Side-chain swaps in a minibinder for antibiotic biosynthesis monooxygenase

This site asked a binder to deal with three kinds of chemistry in a small area: a strand whose backbone was open to hydrogen bonding, a cluster of aromatic rings, and a border of arginines and acidic residues. The target was an antibiotic biosynthesis monooxygenase from Alphaproteobacteria, and the binder was a helical protein of 92 residues. All structures and outcomes here were computed, and none was confirmed by experiment.

Target sequence: MALLHTAHLRVREEAIEPFRVRLLRHAATSLEREEGCHRFDFSQERSDPTLFLLIEVYADDEALRIHRESAHYLAFRADVQDWVVERHWWFWNDCAPAPQNASGDGVSKEHSGSRIGS

Starting binder sequence: NRRVYSAAERALRSRLNRAEIQQAILEALLAQSPEERKAILEILDRALSGSAEAFREALKSIAPSIGIDASLVDELTNEQILDIYDQFRSNQ

Computed backbone of the complex, before any changes:
């Protein structure tokens, strides 16, 4: 069952730009190397550039485990750990779109690799 | 004369203290028997896929059984707590 993950990360003011660059690389690497990483987007809060929103989707619990055990994930964590001063995360039930019960509806097809339904 | 530290010095000392607490908790987790580590991982895996707050509470509930005062977990950031989990799982 797909896992929707969101996180709020606050970074030190002096780390905003290096964190943004590093996170961009991490998002791209995750999407490139992990079949089970279906989405990895991030944004900054409009009024507070120290606050980042991450939006990630993993295919299932195994995909999440693979992500967390990967060398690129552990490298990212090590590179940013001194920049991140606050972290909160959530996993969400997938309520939208409603579960598609028709067989062959696996038309979550073209894996554009970006946003939902790009 | 009691030591009096500026706000900046207290903040630095807190960071150093947190690193020691982080390492101590990881070592305590890794010192458990294979059966205990498996049971702990099941609890932490479930809590991790919920929220940061749920994960922190799960780790606090486990802490006494591994010889750690639960209040020490509250000295750590969510980033450090996640790092403990990642390292613990990687060593299974």
């Amino acid at each position: 069952m797909a896992l929707l993950h969101t996180a709020h990360l606050r970074v030190r003011e002096e780390a905003i730009e290096p964190f943004r660059v590093r996170l961009l690389r991490h998002a791209a690497t995750s999407l490139e190397r992990e079949e089970g990483c279906h989405r990895f987007d991030f944004s900054q809060e409009r009024s507070d550039p120290t606050l980042f929103l991450l939006i990630e989707v993993y295919a299932d619990d195994e995909a999440l485990r693979i992500h967390r055990e990967s060398a690129h994930y552990l490298a990212f964590r090590a590179d940013v750990q001194d920049w991140v001063v606050e972290r909160h995360w959530w996993f969400w039930n997938d309520c939208a779109p409603a579960p598609q019960n028709a067989s062959g509806d696996g038309v979550s097809k073209e894996h554009s690799g970006s946003r939902i339904g790009s | 004369n009691r030591r009096v530290y500026s706000a900046a010095e207290r903040a630095l000392r807190s960071r150093l203290n947190r690193a020691e607490i982080q390492q101590a908790i990881l070592e305590a987790l890794l010192a458990q028997s294979p059966e205990e580590r498996k049971a702990i991982l099941e609890i932490l895996d479930r809590a991790l896929s919920g929220s940061a707050e749920a994960f922190r509470e799960a780790l606090k509930s486990i802490a006494p059984s591994i010889g750690i005062d639960a209040s020490l977990v509250d000295e750590l950031t969510n980033e450090q707590i996640l790092d403990i989990y990642d390292q613990f799982r990687s060593n299974q």

In the starting model, binder residues Leu48, Gly50 and Ala52, from helices 2 and 3, used their backbones to hydrogen-bond with target Trp89 and Phe91. Binder helix 5 faced target Glu69, Tyr73, Arg77 and Arg87. A script chose the swaps, and each trial was built on and compared with the best design up to that point, called the working design.

1. Leu48 to Arg was predicted to reduce affinity sharply compared with the starting design. The leucine had rested against target Arg68 and Trp89, with a hydrogen bond from its backbone to the latter. The variant could not be placed reliably on the target, so its contacts were unknown, but a positive charge beside Arg68 was a plausible cause.

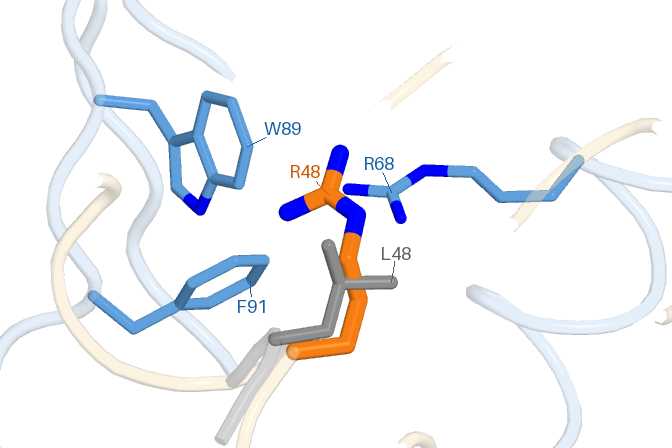
Leu48 to Arg, overlaid on the earlier pose near target Arg68, Trp89 and Phe91, with the old side chain in gray, the new one in orange and target residues in blue. Each close-up shows one of several predicted models, with close polar atoms joined by dashes; the text follows the consensus of the predictions, so the two can differ.

2. The binder with Asp86 to Glu fell far short of the working design in predicted binding. The aspartate had formed a salt bridge with target Arg77 and had both touched and hydrogen-bonded to target Tyr73. Glutamate kept the charge and added just one methylene, yet no dependable pose emerged, leaving no contacts to explain the loss.

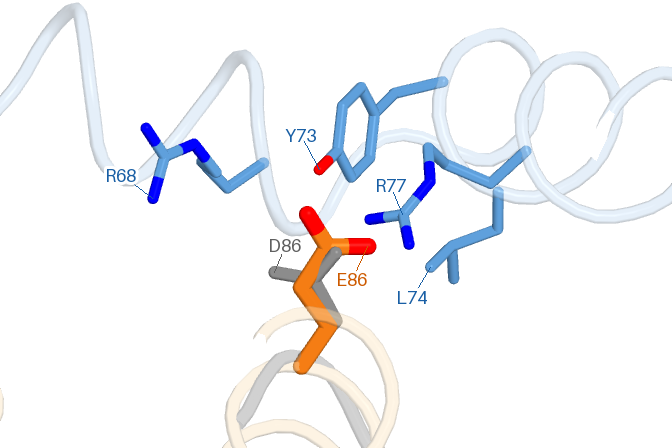
Asp86 to Glu, overlaid on the earlier pose near target Arg68, Tyr73, Leu74 and Arg77.

3. The swap was Leu82 to Tyr, and the modelled hold on the target became looser. Like the leucine, the tyrosine lay against target Arg77, Arg87 and Trp89, and it added a hydrogen bond to target Tyr73. Elsewhere, hydrogen bonds formed to target Arg68, while binder Arg89 lost its salt bridge to target Glu69. The larger ring may have forced an adjustment that cost more than the new bonds returned.

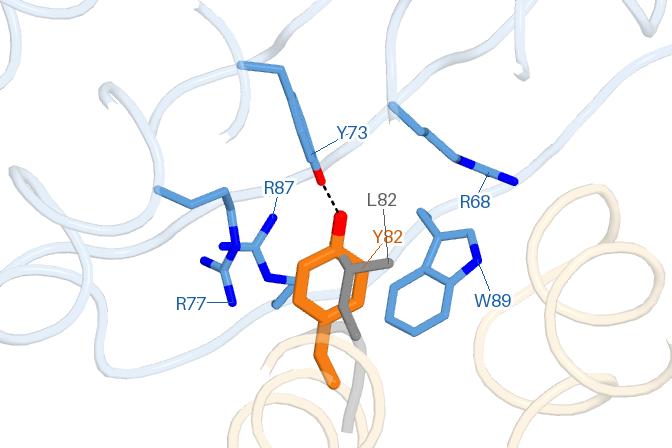
Leu82 to Tyr among target Arg68, Tyr73, Arg77, Arg87 and Trp89.

4. Taken alone, Ser49 to Val was expected to bind the target more tightly. The serine, in helix 2, had only grazed target Leu64 and Phe91, whereas valine packed against both. A branched hydrocarbon probably suited this nonpolar patch better than a small hydroxyl did. Val49 became part of the working design.

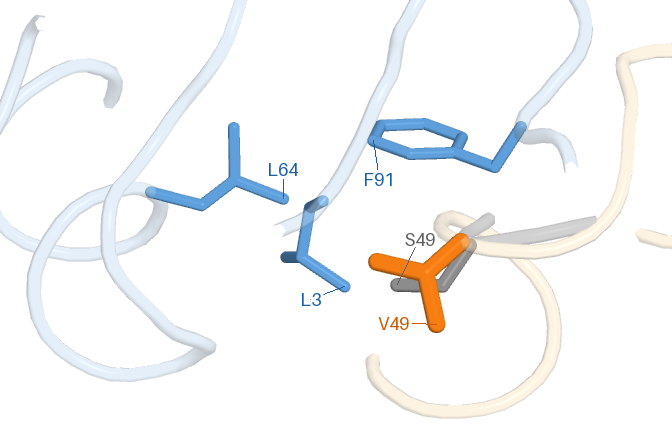
Ser49 to Val beside target Leu3, Leu64 and Phe91.

5. When the binder took on Leu82 to Ile, the result was a large loss of predicted binding. Isoleucine still touched target Trp89, but it met target Arg68 in place of Arg77 and Arg87. Since the two side chains are isomers, shape was the likely cause: branching closer to the backbone may have kept isoleucine from filling the same space.

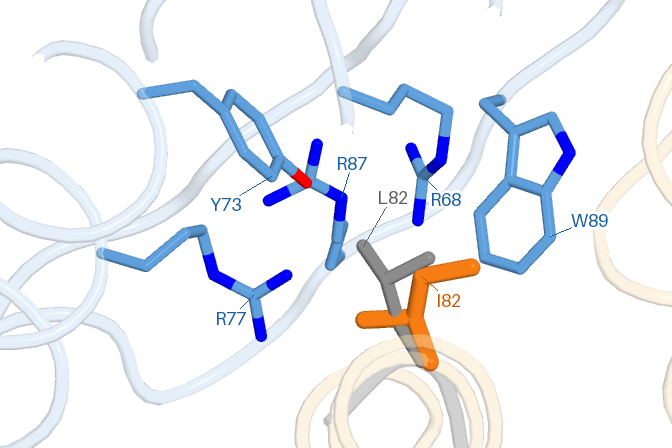
Leu82 to Ile with target Arg68, Arg77, Arg87 and Trp89.

6. Leu48 to Asn was predicted to lower affinity greatly relative to the working design. Asparagine hydrogen-bonded to target Arg68 but gave up the leucine's packing on that residue and on target Trp89, along with the backbone bond to Trp89. Binder Val49 also came away from target Phe91. The new polar contact seemed a poor exchange for the nonpolar surface lost.

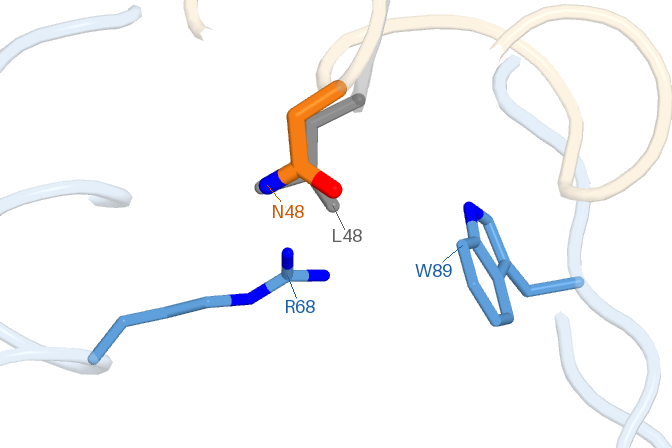
Leu48 to Asn beside target Arg68 and Trp89.

7. The binder with Arg89 to Trp underperformed the working design by a wide margin in computed binding. The arginine had paired with target Glu69, although it also sat near the like charge of target Arg65. Tryptophan removed the charge and added a rigid, bulky ring. Either could have mattered, as the model found no reliable placement for the variant.

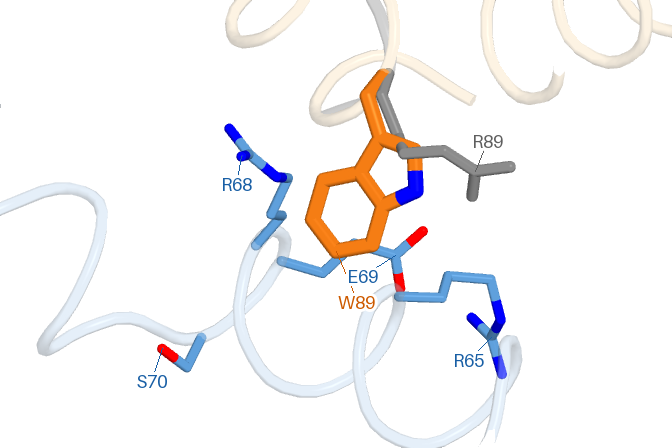
Binder Arg89 to Trp, overlaid on the earlier pose near target Arg65, Arg68, Glu69 and Ser70.

8. The swap was again Leu48 to Arg, now with Val49 present, and the predicted hold was looser. The arginine packed against target Arg68 and Trp89 and made a backbone hydrogen bond to Arg68, but this brought two positive charges close together. Binder Val49 and Gly50 both lost contact with target Phe91, and Gly50 bonded to Trp89 instead. Repulsion and a disturbed strand pairing were the likely costs.

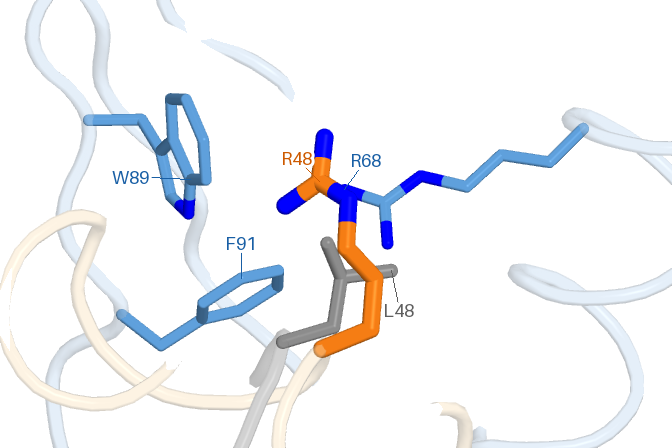
Leu48 to Arg with target Arg68, Trp89 and Phe91.

9. Taken together, Ala52 to Met and Arg89 to Met were expected to make binding far weaker. The alanine had sat against target Trp89, bonded backbone to backbone, and the arginine had formed a salt bridge with target Glu69. No trustworthy pose was obtained. Crowding at the strand and loss of the charge pair were both possible, and the trial could not separate them.

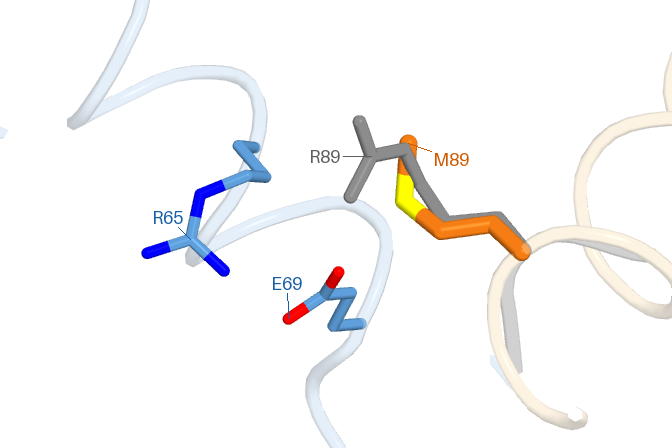
Binder Arg89 to Met, overlaid on the earlier pose near target Arg65 and Glu69.

10. Giving the binder Glu79 to Asp brought an improvement in predicted binding. Aspartate kept the salt bridges to target Arg77 and Arg87, gave up contact with target Val84 and gained a backbone hydrogen bond with Arg77. The shorter, less flexible acid may have held its charge more steadily between the two arginines. Asp79 was carried forward with Val49.

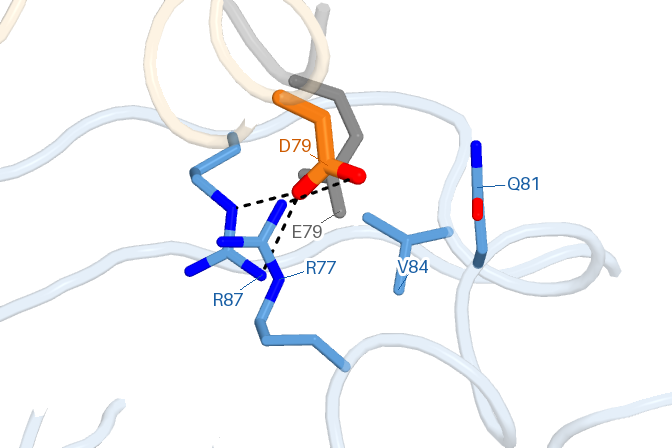
Glu79 to Asp among target Arg77, Gln81, Val84 and Arg87.

11. Leu82 to Trp was predicted to cut affinity heavily. The indole lay against target Arg68 and Trp89 and hydrogen-bonded to target Tyr73, but the leucine's packing on target Arg77 and Arg87 was gone. Binder Asp83 gained a salt bridge to Arg77, while binder Asp86 lost Tyr73 and binder Asp79 lost its backbone bond with Arg77. The large ring appeared to displace its neighbours' contacts.

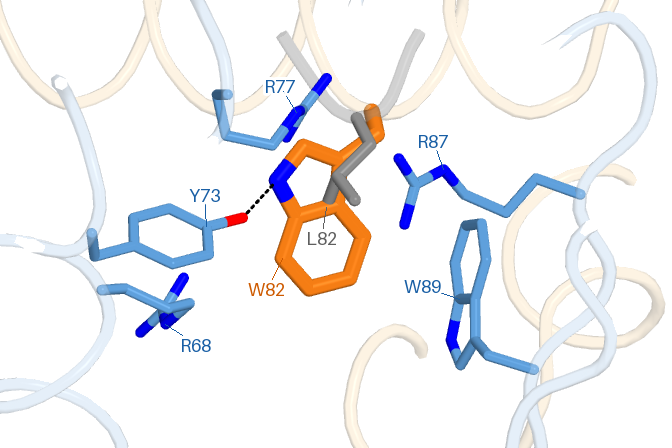
Leu82 to Trp among target Arg68, Tyr73, Arg77, Arg87 and Trp89.

12. The binder with Val49 to Ala and Asp79 to Leu trailed far behind the working design in predicted binding. Alanine offered less surface where valine had touched target Phe91, and leucine could not replace the aspartate's salt bridges to target Arg77 and Arg87. The pose was too uncertain to interpret, and neither swap could be blamed alone.

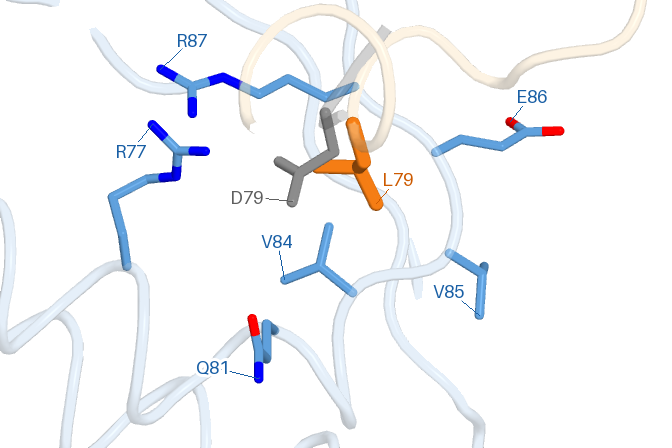
Asp79 to Leu near target Arg77, Gln81, Val84 and Arg87.

13. The swaps were Leu82 to Ile and Asp86 to Gln, and the computed hold loosened. These positions had faced target Tyr73, Arg77, Arg87 and Trp89, but the binder now adopted a different pose. Ile82 lay on target Leu24 and Arg25, while Gln86 touched target Val21 and hydrogen-bonded to Arg25. The drop was milder than with Ile82 alone, but it described another interface and was no evidence that glutamine repaired the original one.

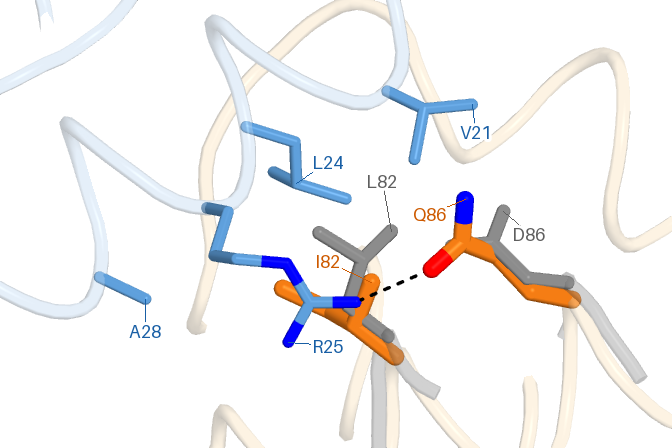
Leu82 to Ile and Asp86 to Gln, with the earlier binder overlaid on the new pose near target Val21, Leu24, Arg25 and Ala28.

14. In combination, Gly50 to Pro and Asp79 to Tyr were expected to bind much less tightly, and the model settled on no clear pose. The glycine had shared a backbone hydrogen bond with target Phe91, which proline, with its constrained ring and missing amide hydrogen, could have disrupted. Tyrosine removed the charge that had paired with target Arg77 and Arg87. Either swap might have accounted for the loss.

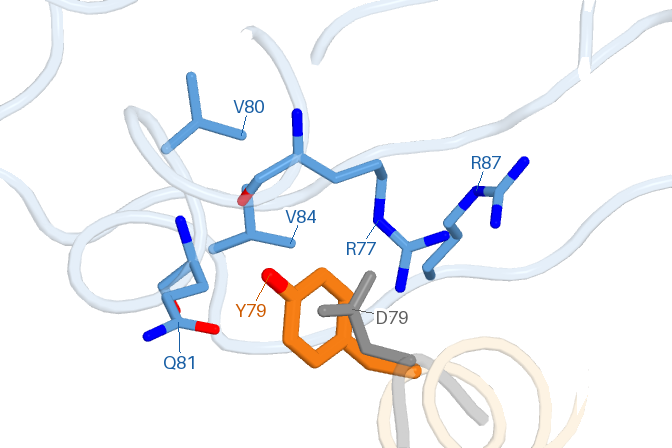
Asp79 to Tyr near target Arg77, Val80, Gln81, Val84 and Arg87.

15. When the binder took on Ser51 to Gln and Arg89 to Met, the result was a steep loss of modelled binding. The serine, in the loop between helices 2 and 3, had rested on target Trp90, and the arginine had lain against target Arg65 and Glu69. Without a reliable pose, the cause stayed open. Met89 had again been tested only alongside another swap.

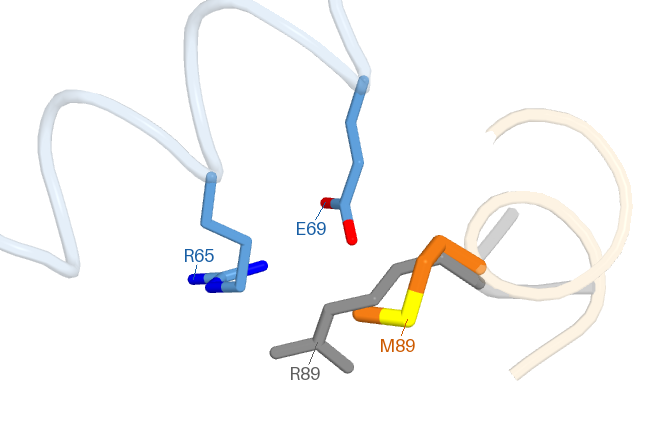
Binder Arg89 to Met, laid onto the earlier pose beside target Arg65 and Glu69.

16. Leu82 to Glu was predicted to reduce affinity severely. Glutamate formed salt bridges with target Arg68, Arg77 and Arg87, hydrogen-bonded to target Tyr73 and still touched target Trp89. However, it no longer packed against Arg77 and Arg87 as leucine had. Stripping water from a carboxylate in the interface may have cost more than those ion pairs repaid.

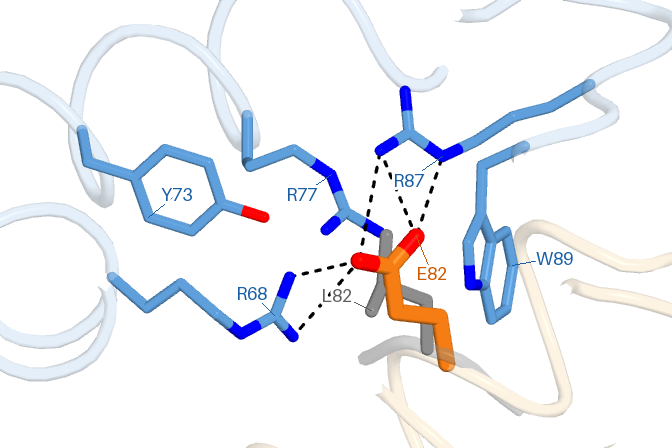
Leu82 to Glu among target Arg68, Tyr73, Arg77, Arg87 and Trp89.

17. The binder with Asn78 to Thr fared far worse than the working design in predicted binding. Asparagine had lain against target Arg87 and hydrogen-bonded to its backbone, whereas threonine only brushed target Arg87 and Trp89. Although still polar, the shorter, branched side chain apparently could not reach the strand backbone.

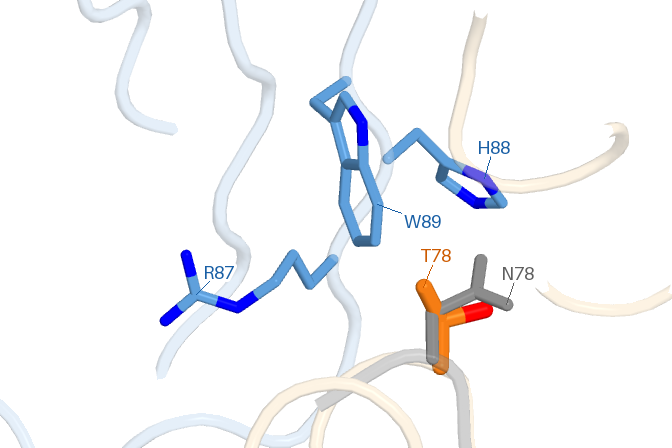
Asn78 to Thr beside target Arg87, His88 and Trp89.

18. The swaps were Asp45 to Tyr and Asp86 to Glu, and the predicted hold became tighter. Asp45, in helix 2, had made no consistent target contact, but tyrosine packed against target Asp61 and Leu64 and hydrogen-bonded to Asp61. Glu86 kept the aspartate's contacts with target Tyr73 and Arg77. Some contacts lapsed elsewhere, including binder Leu48 against target Arg68 and the backbone bond between binder Asp79 and target Arg77. The tyrosine's added surface was a plausible source of the gain, but it was never tested alone, and Glu86 had been tested alone only on the starting design. Both swaps were kept.

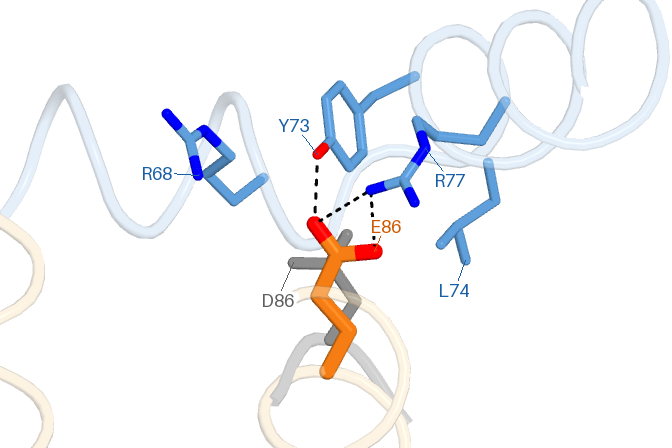
Asp86 to Glu with target Arg68, Tyr73, Leu74 and Arg77.

19. On its own, Ser51 to Trp was expected to bind far less tightly than the working design. The serine had touched target Trp90 from between binder Gly50 and Ala52, both bonded to the target's backbone. An indole may have been too bulky for so close an approach, though the variant gave no dependable pose to check this against.

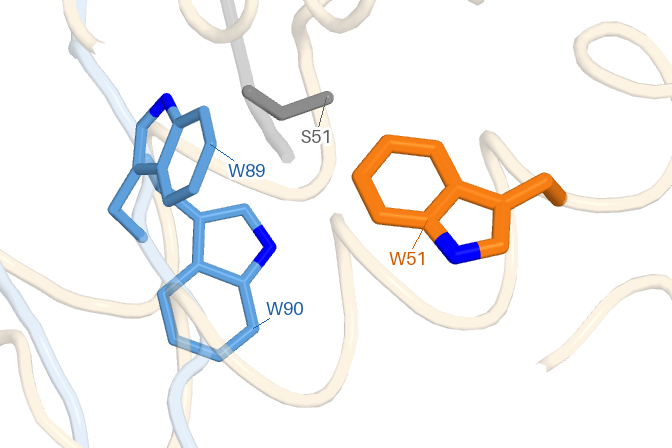
Ser51 to Trp, overlaid on the earlier pose near target Trp89 and Trp90.

The best design came from trial 18 and carried Asp45 to Tyr, Ser49 to Val, Glu79 to Asp and Asp86 to Glu. It was predicted to bind far better than the starting design, and its interface was modelled with confidence.

Final binder sequence: NRRVYSAAERALRSRLNRAEIQQAILEALLAQSPEERKAILEILYRALVGSAEAFREALKSIAPSIGIDASLVDELTNDQILDIYEQFRSNQ

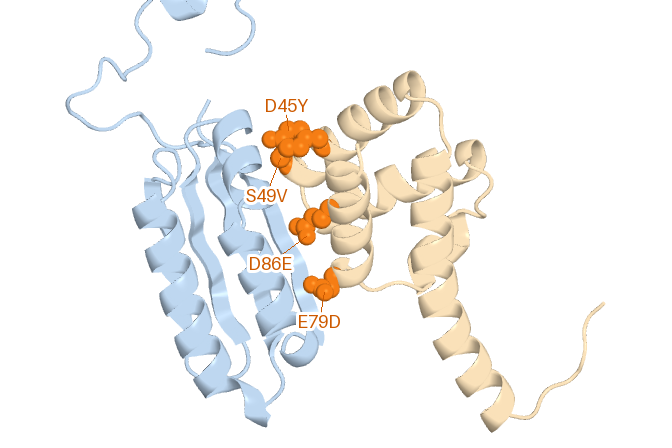
The whole final complex, with the target in pale blue, the binder in pale orange and the side chains that differ from the start as orange spheres.

Along the target's strand, the predictions favored a close backbone fit, with binder Leu48, Gly50 and Ala52 hydrogen-bonded to target Trp89 and Phe91 and a small Ser51 against target Trp90. Nonpolar side chains surrounded this pairing: binder Leu48, Phe55 and Leu82 on Trp89, and Val49 on Phe91. Binder Tyr45, gained together with Glu86, extended the interface to target Asp61 and Leu64.

On binder helix 5, the predictions favored Asn78 for reaching the strand backbone, a short acid at 79 between target Arg77 and Arg87, an acid at 86 for target Tyr73 and Arg77, and Arg89 opposite target Glu69. They disfavored polar or positive side chains at binder position 48, tryptophan at 51 or 89, threonine at 78, and every replacement tried for Leu82. At positions 48 and 82, a well-fitting leucine was predicted to be worth more than added hydrogen bonds or salt bridges.